The starting design is a nanobody that sits against a DUF1934 family protein from a Mollicutes bacterium, using mainly its CDR3, part of CDR2 and a framework patch. All structures and binding effects here are computed, and none has been measured.

Target sequence: MSKIQINSILKTSNEVIKKEFMGIIIDNKIIYDEDKIKVTILLNKDQLKMKRETSDYCISFAFSNNCTSKCVYNVKKPNMVIYLNVETKCLIIDDNRIIIEYDLYQEKELIESVMFELMYEVIR

Starting nanobody: QVQLQESGGGLVQAGGSLRLSCATSTHDLRRDIMAWFRQAPGKEREFVAVLSSRGSRTDYANSVKNRFTISRDNAKNTVYLQMNSLKPEDTAVYYCAAIDIDELILPKGGLFNWGQGTQVTVSS

Predicted starting complex, target first:
Amino acid sequence: MSKIQINSILKTSNEVIKKEFMGIIIDNKIIYDEDKIKVTILLNKDQLKMKRETSDYCISFAFSNNCTSKCVYNVKKPNMVIYLNVETKCLIIDDNRIIIEYDLYQEKELIESVMFELMYEVIR
Amino acid sequence: QVQLQESGGGLVQAGGSLRLSCATSTHDLRRDIMAWFRQAPGKEREFVAVLSSRGSRTDYANSVKNRFTISRDNAKNTVYLQMNSLKPEDTAVYYCAAIDIDELILPKGGLFNWGQGTQVTVSS
Repeated sequence: MSKIQINSILKTSNEVIKKEFMGIIIDNKIIYDEDKIKVTILLNKDQLKMKRETSDYCISFAFSNNCTSKCVYNVKKPNMVIYLNVETKCLIIDDNRIIIEYDLYQEKELIESVMFELMYEVIR
Repeated sequence: QVQLQESGGGLVQAGGSLRLSCATSTHDLRRDIMAWFRQAPGKEREFVAVLSSRGSRTDYANSVKNRFTISRDNAKNTVYLQMNSLKPEDTAVYYCAAIDIDELILPKGGLFNWGQGTQVTVSS
């Protein structure tokens, strides 16, 4: 288990959001808190799974190049599930950098195009 | 702040029909995921129906499937719930809810913008 300093950039059609966090890396898993949101990223060779969870909801993503996957948005109170589709346009996983570009659909309707970049450095 | 207003509730005999409306003058609903929920006395608020942000996809609670239809009229900035073959167990306060697509990607608080509710009472 290693502590990491995280810098993230999220770009949507309307916003560019840059944030810094402290997190941990355990094997192939990155964990950090973005305010009240617990973010868990599981890194596999050519795949990335991301979960964003609060007391009110849990959002699960799966990214893999050249794939369409499910995004599951579990609302906890009141209970409801929203199913979305993710088309991964670009997934780059380097030693200290993750870049994800994806289109988010509800069924066949484009909701948003997103670019997410996460850079992290191990802190002794 | 989004201000959703439901209308169209009332008293109806079992087997009857009602159409609920949900509108706002303060927010453009065209990009929102729109949903209806209901709350019977002494019960938790439960999911009824959801309509995609572009309106081409719907989903329903099993208890209302094939009896209720959610739709929208973008020219009127209004979402509807057509309720047919009403049963006494459909008696509840019905709430409209809006989910901004930006809140799906980066939820910053409560996911839903709730309406005030409208009472539906189904008599035997």

Numbering runs sequentially along each chain and follows no antibody scheme. The binder's CDR3 lies across target strands bearing Tyr57, Tyr73 and Ile111, while its CDR2 meets target Gln106, Glu107 and Glu109. Framework residues cover target Pro78 and Met80. Each variant is compared with the baseline, meaning the best design so far, and residues belong to the binder unless assigned to the target.

The first variant combines Ser53Arg in CDR2 with Asp102Arg in CDR3. Ser53 makes a backbone hydrogen bond to target Gln106, and Asp102 lies near the like charge of target Glu112. Computed binding goes up, and the pair becomes the baseline. Arg53 keeps the bond, reaches target Ile111 and forms a salt bridge with target Glu109, while Arg102 also leans on target Ile111. Added reach and relief of repulsion may both contribute.

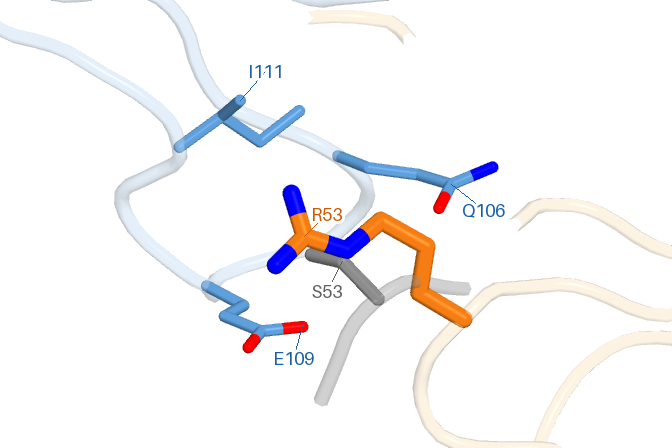
Ser53Arg beside target Gln106, Glu109 and Ile111, with the old side chain gray, the new one orange and target residues blue. Here and below, any dashes link polar atoms that lie close in one sampled model; only those that persist from model to model count as bonds in the text.

Arg57Gly comes with Leu106Phe. Arg57 in CDR2 rests on target Glu107, while Leu106 in CDR3 touches target Glu15 and hydrogen-bonds through its backbone to target Arg52. This variant scores below the baseline. Gly57 bonds to target Glu107 through its backbone, and Phe106 shifts to target Leu10, Thr12 and Ile17, losing the Arg52 bond. The ring may displace the loop, though either edit could be responsible.

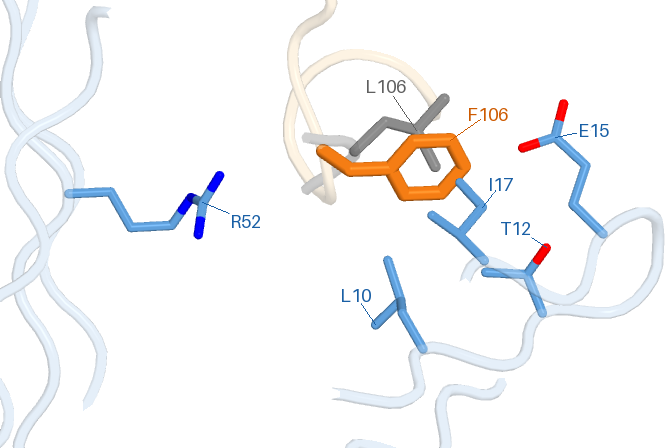
Leu106Phe among target Leu10, Thr12, Glu15, Ile17 and Arg52.

Leu106Asp alone replaces the same leucine, next to target Glu15 and Arg52. It is predicted to be harmful. Asp106 gains a salt bridge with target Lys19 but approaches target Glu34 and loses the backbone bond. Burying a charge beside another acid probably costs more than the bridge returns.

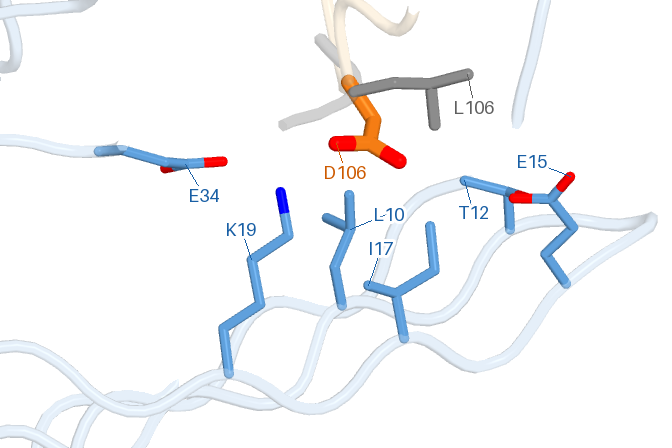
Leu106Asp near target Leu10, Glu15, Lys19 and Glu34.

Pro107Phe changes a CDR3 proline that lies against target Ile17, Lys19 and Glu34. Predicted affinity is lower. Phe107 trades those partners for target Arg52, and neighboring Leu106 loses its backbone bond, suggesting that the ring is too bulky for this stretch of loop.

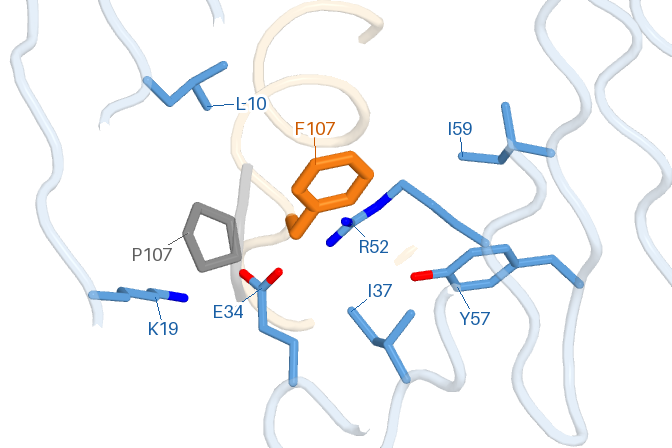
Pro107Phe with target Lys19, Glu34, Ile37 and Arg52.

Next come Thr58Ala and Leu104Val. Thr58 in CDR2 has no lasting target contact, whereas Leu104 in CDR3 sits on target Ile59 and Tyr73. The pair is predicted to be helpful and is carried forward. Ala58 stays clear of the target, and Val104 keeps the same partners. A shorter hydrophobic side chain may fit more easily, but the contacts do not explain the gain.

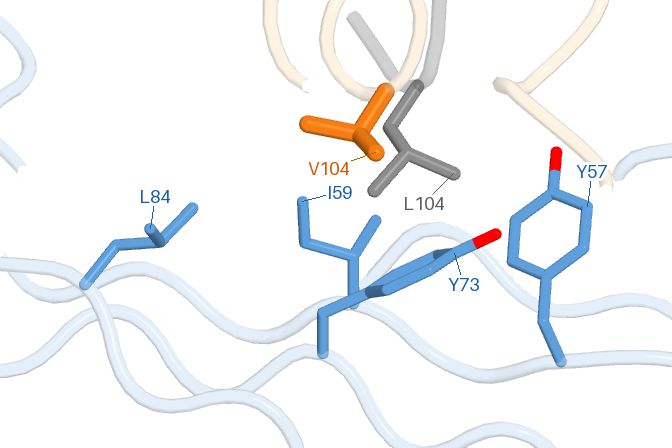
Leu104Val beside target Tyr57, Ile59, Tyr73 and Leu84.

Arg54Ser shortens a CDR2 side chain that rests against target Glu109. It scores above the baseline and is kept. Ser54 only grazes that glutamate. Since Arg53 already pairs with it, the neighboring arginine may have added crowding and flexibility for little return.

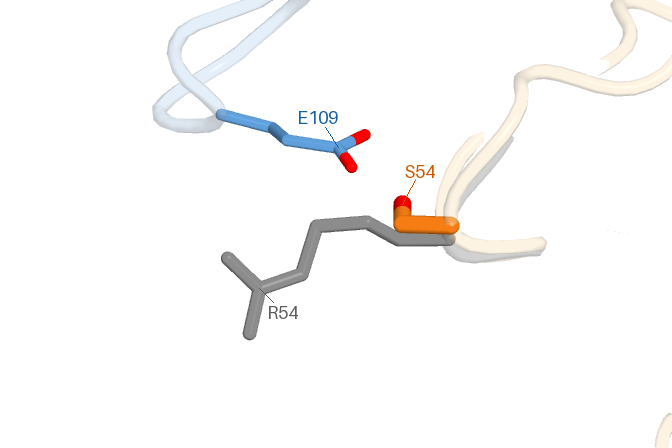
Arg54Ser next to target Glu109.

Arg102Tyr and Leu111Val both alter CDR3, where Arg102 touches target Ile111 and Leu111 touches target Asp56 and Tyr57. Computed binding goes down sharply. Tyr102 hydrogen-bonds to target Thr12 and Glu112, and Val111 meets target Tyr57 and Tyr73. Neither residue 102 nor Arg53 now covers target Ile111, which may matter, as may the loss of positive charge near an acidic surface.

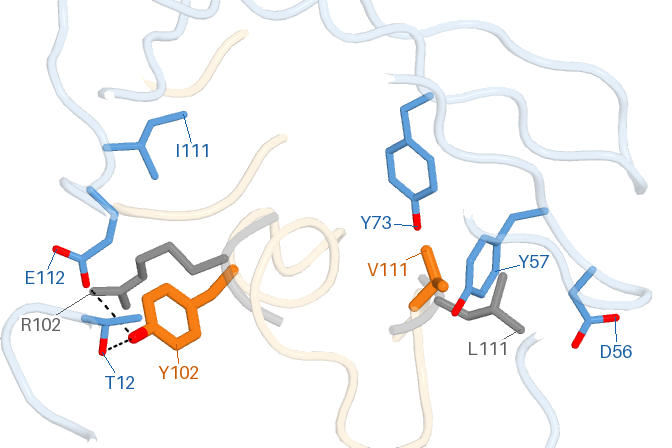
Arg102Tyr and Leu111Val with target Thr12, Asp56, Tyr57, Tyr73, Ile111 and Glu112.

Another variant joins Arg53Ser with Leu106Phe. Arg53 spans target Gln106, Glu109 and Ile111, and Leu106 has its backbone bond to target Arg52. Together they are predicted to be very damaging. Ser53 reaches only target Gln106. Phe106 lies on target Leu10, Arg52 and Phe116, while several CDR3 backbone bonds disappear. Lost reach and a displaced loop could both be involved.

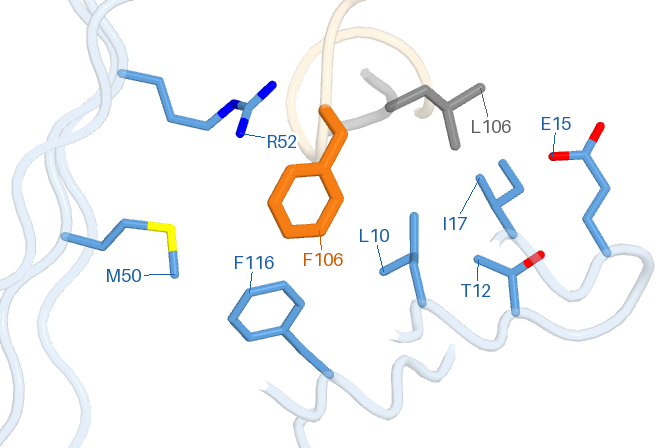
Leu106Phe among target Leu10, Glu15, Arg52 and Phe116.

Gly109Asp accompanies Leu111Phe in CDR3. Gly109 skims target Ile37 and Tyr57, and Leu111 rests on target Asp56 and Tyr57. Predicted affinity is lower than the baseline's. Asp109 merely brushes target Lys36, Phe111 meets target Tyr57 and Tyr73, and Gly110 loses its backbone bond to target Tyr57. The added bulk may disturb this glycine-rich turn.

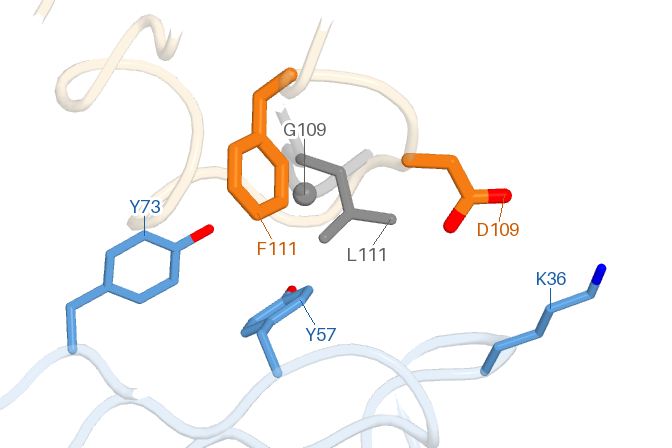
Leu111Phe and Gly109Asp near target Lys36, Tyr57 and Tyr73, with the old binder laid onto the new pose.

Ser56Gly is tried with Ile101Leu. Ser56 in CDR2 hardly reaches target Glu107, while Ile101 in CDR3 nestles among target Tyr73, Leu84 and Ile111. The variant scores below the baseline. Gly56 remains peripheral, and Leu101 exchanges target Tyr73 for Gln106. Isoleucine's branching may suit this hydrophobic patch better, although the glycine could also play a part.

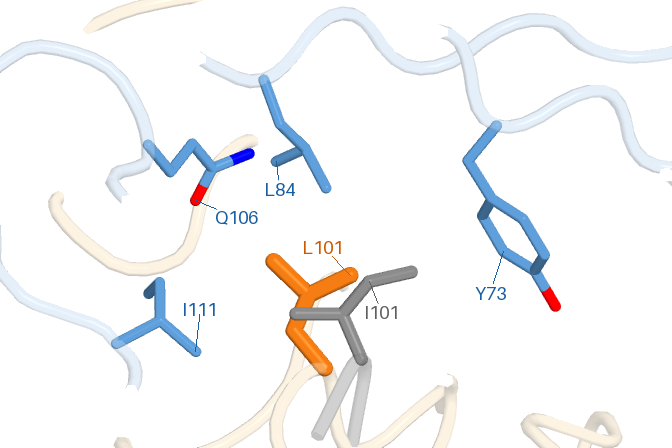
Ile101Leu with target Tyr73, Leu84, Gln106 and Ile111.

Ser54Arg and Val104Lys each introduce a positive charge. Ser54 grazes target Glu109, while Val104 sits among target Tyr57, Ile59 and Tyr73 with a backbone bond to target Arg52. Computed binding goes down steeply. Arg54 forms a salt bridge with target Glu109, but Lys104 retains only target Tyr73. A charge probably suits this hydrophobic site poorly, and the variant also undoes the earlier gain at position 54.

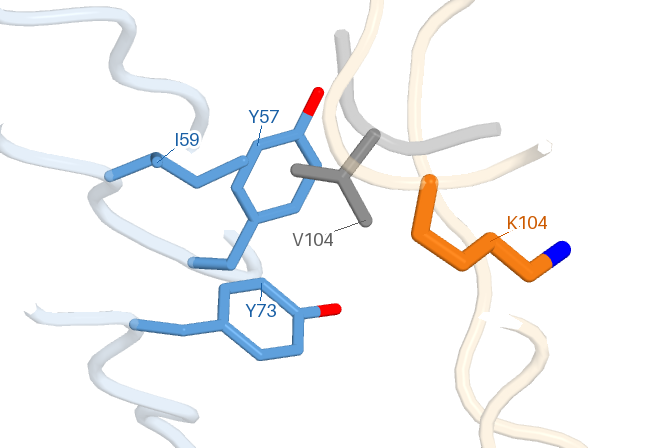
Val104Lys beside target Tyr57, Ile59 and Tyr73.

Ser52Ala and Arg53Asn change neighbors in CDR2. Both original residues contact target Gln106, and Arg53 extends to target Glu109 and Ile111. Predicted affinity is much lower. Both replacements still touch target Gln106, but Asn53 falls short of the other partners. As with serine, lost reach is a plausible cause, though Ala52 is not tested separately.

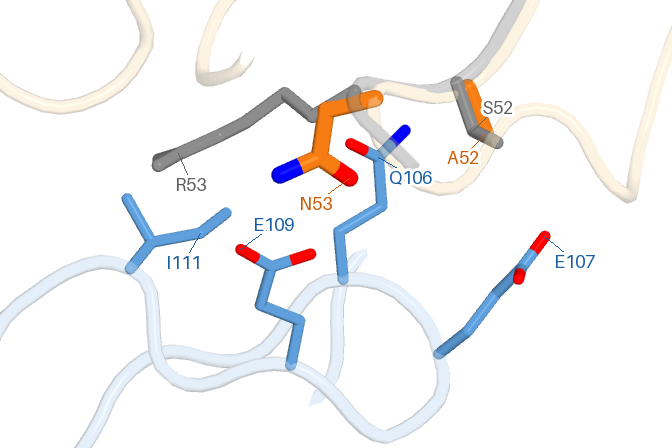
Arg53Asn and Ser52Ala near target Gln106, Glu107, Glu109 and Ile111.

Arg53Leu is paired with Leu111Ala, replacing the arginine that bridges to target Glu109 and the leucine on target Asp56 and Tyr57. The pair is predicted to be tolerated, scoring about level with the baseline, which stays unchanged. Leu53 keeps the backbone bond and still covers target Glu109 and Ile111, while Ala111 makes no lasting contact. Unless the edits offset each other, packing at 53 seems to matter more than charge, and the side chain at 111 matters little.

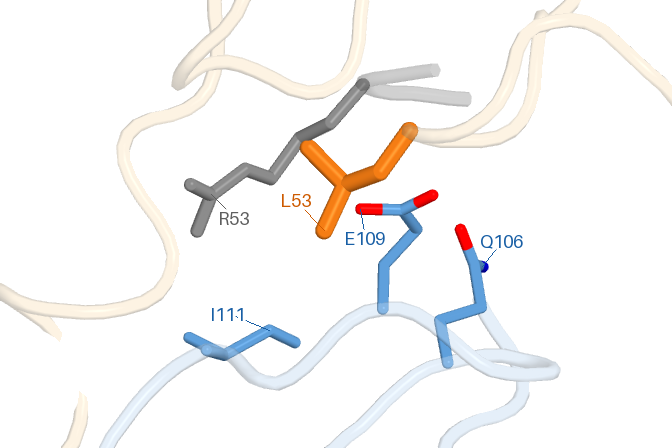
Arg53Leu beside target Gln106, Glu109 and Ile111.

Ser56Tyr and Ile101Phe bring in aromatic rings. Ser56 lies at the fringe of target Glu107, and Ile101 contacts target Tyr73, Leu84 and Ile111. This variant scores far below the baseline. Tyr56 finds no stable partner. Phe101 keeps the old contacts and adds target Ile82, yet Arg102 leaves target Ile111 and Gly110 loses its bond to target Tyr57. The ring at 101 may wedge the loop out of place.

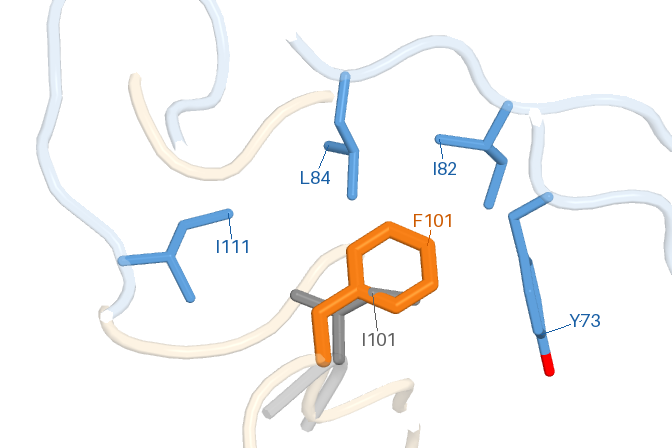
Ile101Phe among target Tyr73, Ile82, Leu84 and Ile111.

Leu106Trp, Gly110Tyr and Leu111Tyr are combined in CDR3. Leu106 bonds through its backbone to target Arg52, Gly110 does so to target Tyr57 and Tyr73, and Leu111 touches target Asp56 and Tyr57. The set is predicted to be harmful. Trp106 lies on target Leu10 and Ile17, Tyr111 meets target Tyr57 and Tyr73, and Tyr110 has no lasting contact. Those backbone bonds all vanish, perhaps because the larger side chains hold the loop away.

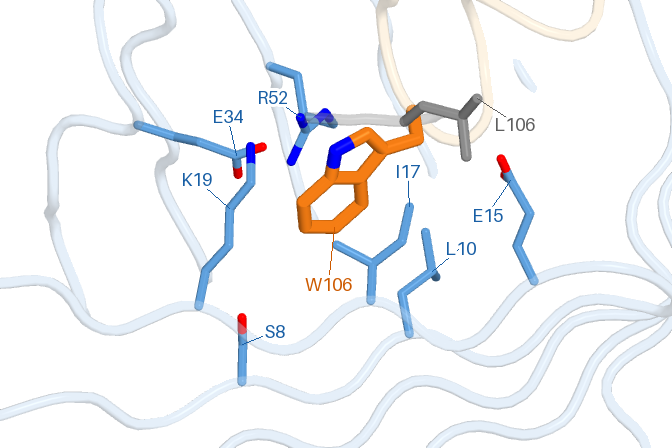
Leu106Trp near target Leu10, Glu15, Ile17 and Arg52.

Arg57Ser and Pro107Gly trim both loops, where Arg57 rests on target Glu107 and Pro107 on target Ile17 and Lys19. Computed binding goes up, making this the baseline. Ser57 hydrogen-bonds to target Glu107. Gly107 makes little contact, but Leu106 now settles on target Glu15 and Ile17, and Ile105 on target Leu104. The new bond or a more pliable loop could explain the gain. The backbone bonds to target Arg52 and Tyr57 are lost here too, so they appear not to be essential.

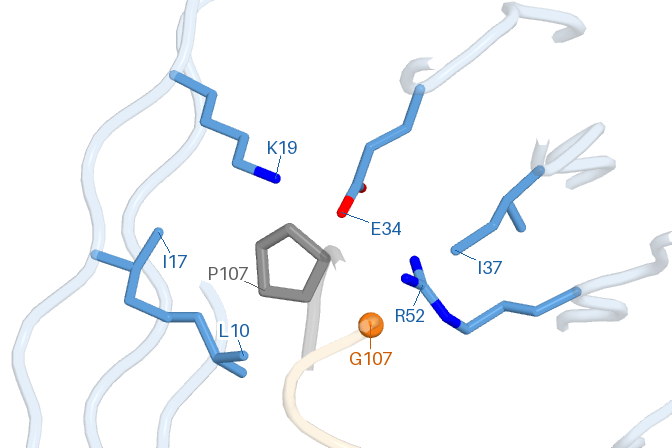
Pro107Gly with target Ile17, Lys19, Ile37 and Arg52.

Ala35Leu, Ser56Arg and Lys108Arg span the three CDRs. Ala35 scarcely reaches target Met80, Ser56 now hydrogen-bonds to target Glu107, and Lys108 forms a salt bridge with target Glu15. The combination is predicted to be advantageous and is kept. Leu35 presses against target Met80, Arg108 preserves the bridge, and Arg56 has no stable partner. Ser54 and Gly109 gain backbone bonds to target Glu109 and Tyr57, respectively. Filling space beside the methionine is a plausible benefit, but no edit is isolated.

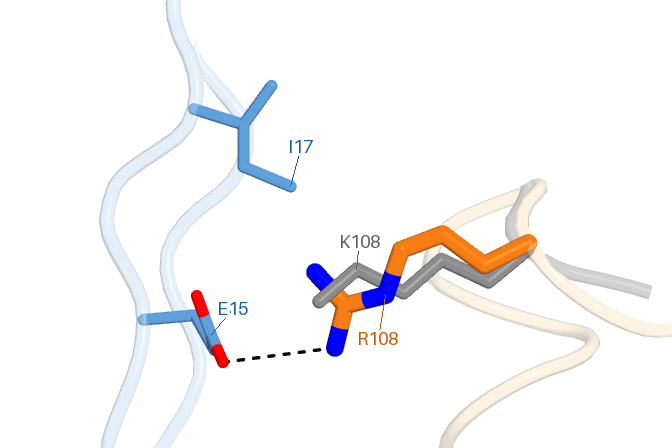
Lys108Arg next to target Glu15 and Ile17.

That variant is the best overall, with a confidently modelled interface and predicted binding far above the start. It carries Ala35Leu, Ser53Arg, Arg54Ser, Ser56Arg, Arg57Ser, Thr58Ala, Asp102Arg, Leu104Val, Pro107Gly and Lys108Arg.

Final nanobody: QVQLQESGGGLVQAGGSLRLSCATSTHDLRRDIMLWFRQAPGKEREFVAVLSRSGRSADYANSVKNRFTISRDNAKNTVYLQMNSLKPEDTAVYYCAAIDIREVILGRGGLFNWGQGTQVTVSS

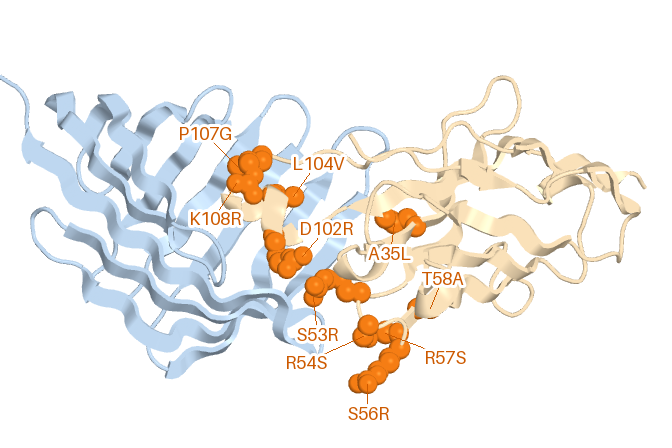
The whole final complex, with the target pale blue, the binder pale orange and side chains that differ from the start as orange spheres.

The predictions favor a binder that covers this target's hydrophobic strands with moderately sized aliphatic side chains: Ile101 and Val104 around target Tyr73, Leu84 and Ile59, and Leu106 by target Ile17. Leu35, Phe37, Phe47, Phe112 and Trp114 enclose target Pro78 and Met80, although only position 35 is varied. At the acidic edge, the favored pattern is arginine or possibly leucine at 53, reaching target Glu109 and Ile111, with serines at 54 and 57, arginine at 102, and a basic residue at 108 facing target Glu15. Glycines at 107, 109 and 110 appear to suit the loop's turn.

Bearing in mind that most edits are tried in combination, the predictions argue against short polar residues at 53, charges at 104 or 106, and aromatic rings at 101, 102, 106, 107 or 110. An extra salt bridge or added bulk does not appear to make up for disturbing how CDR3 fits.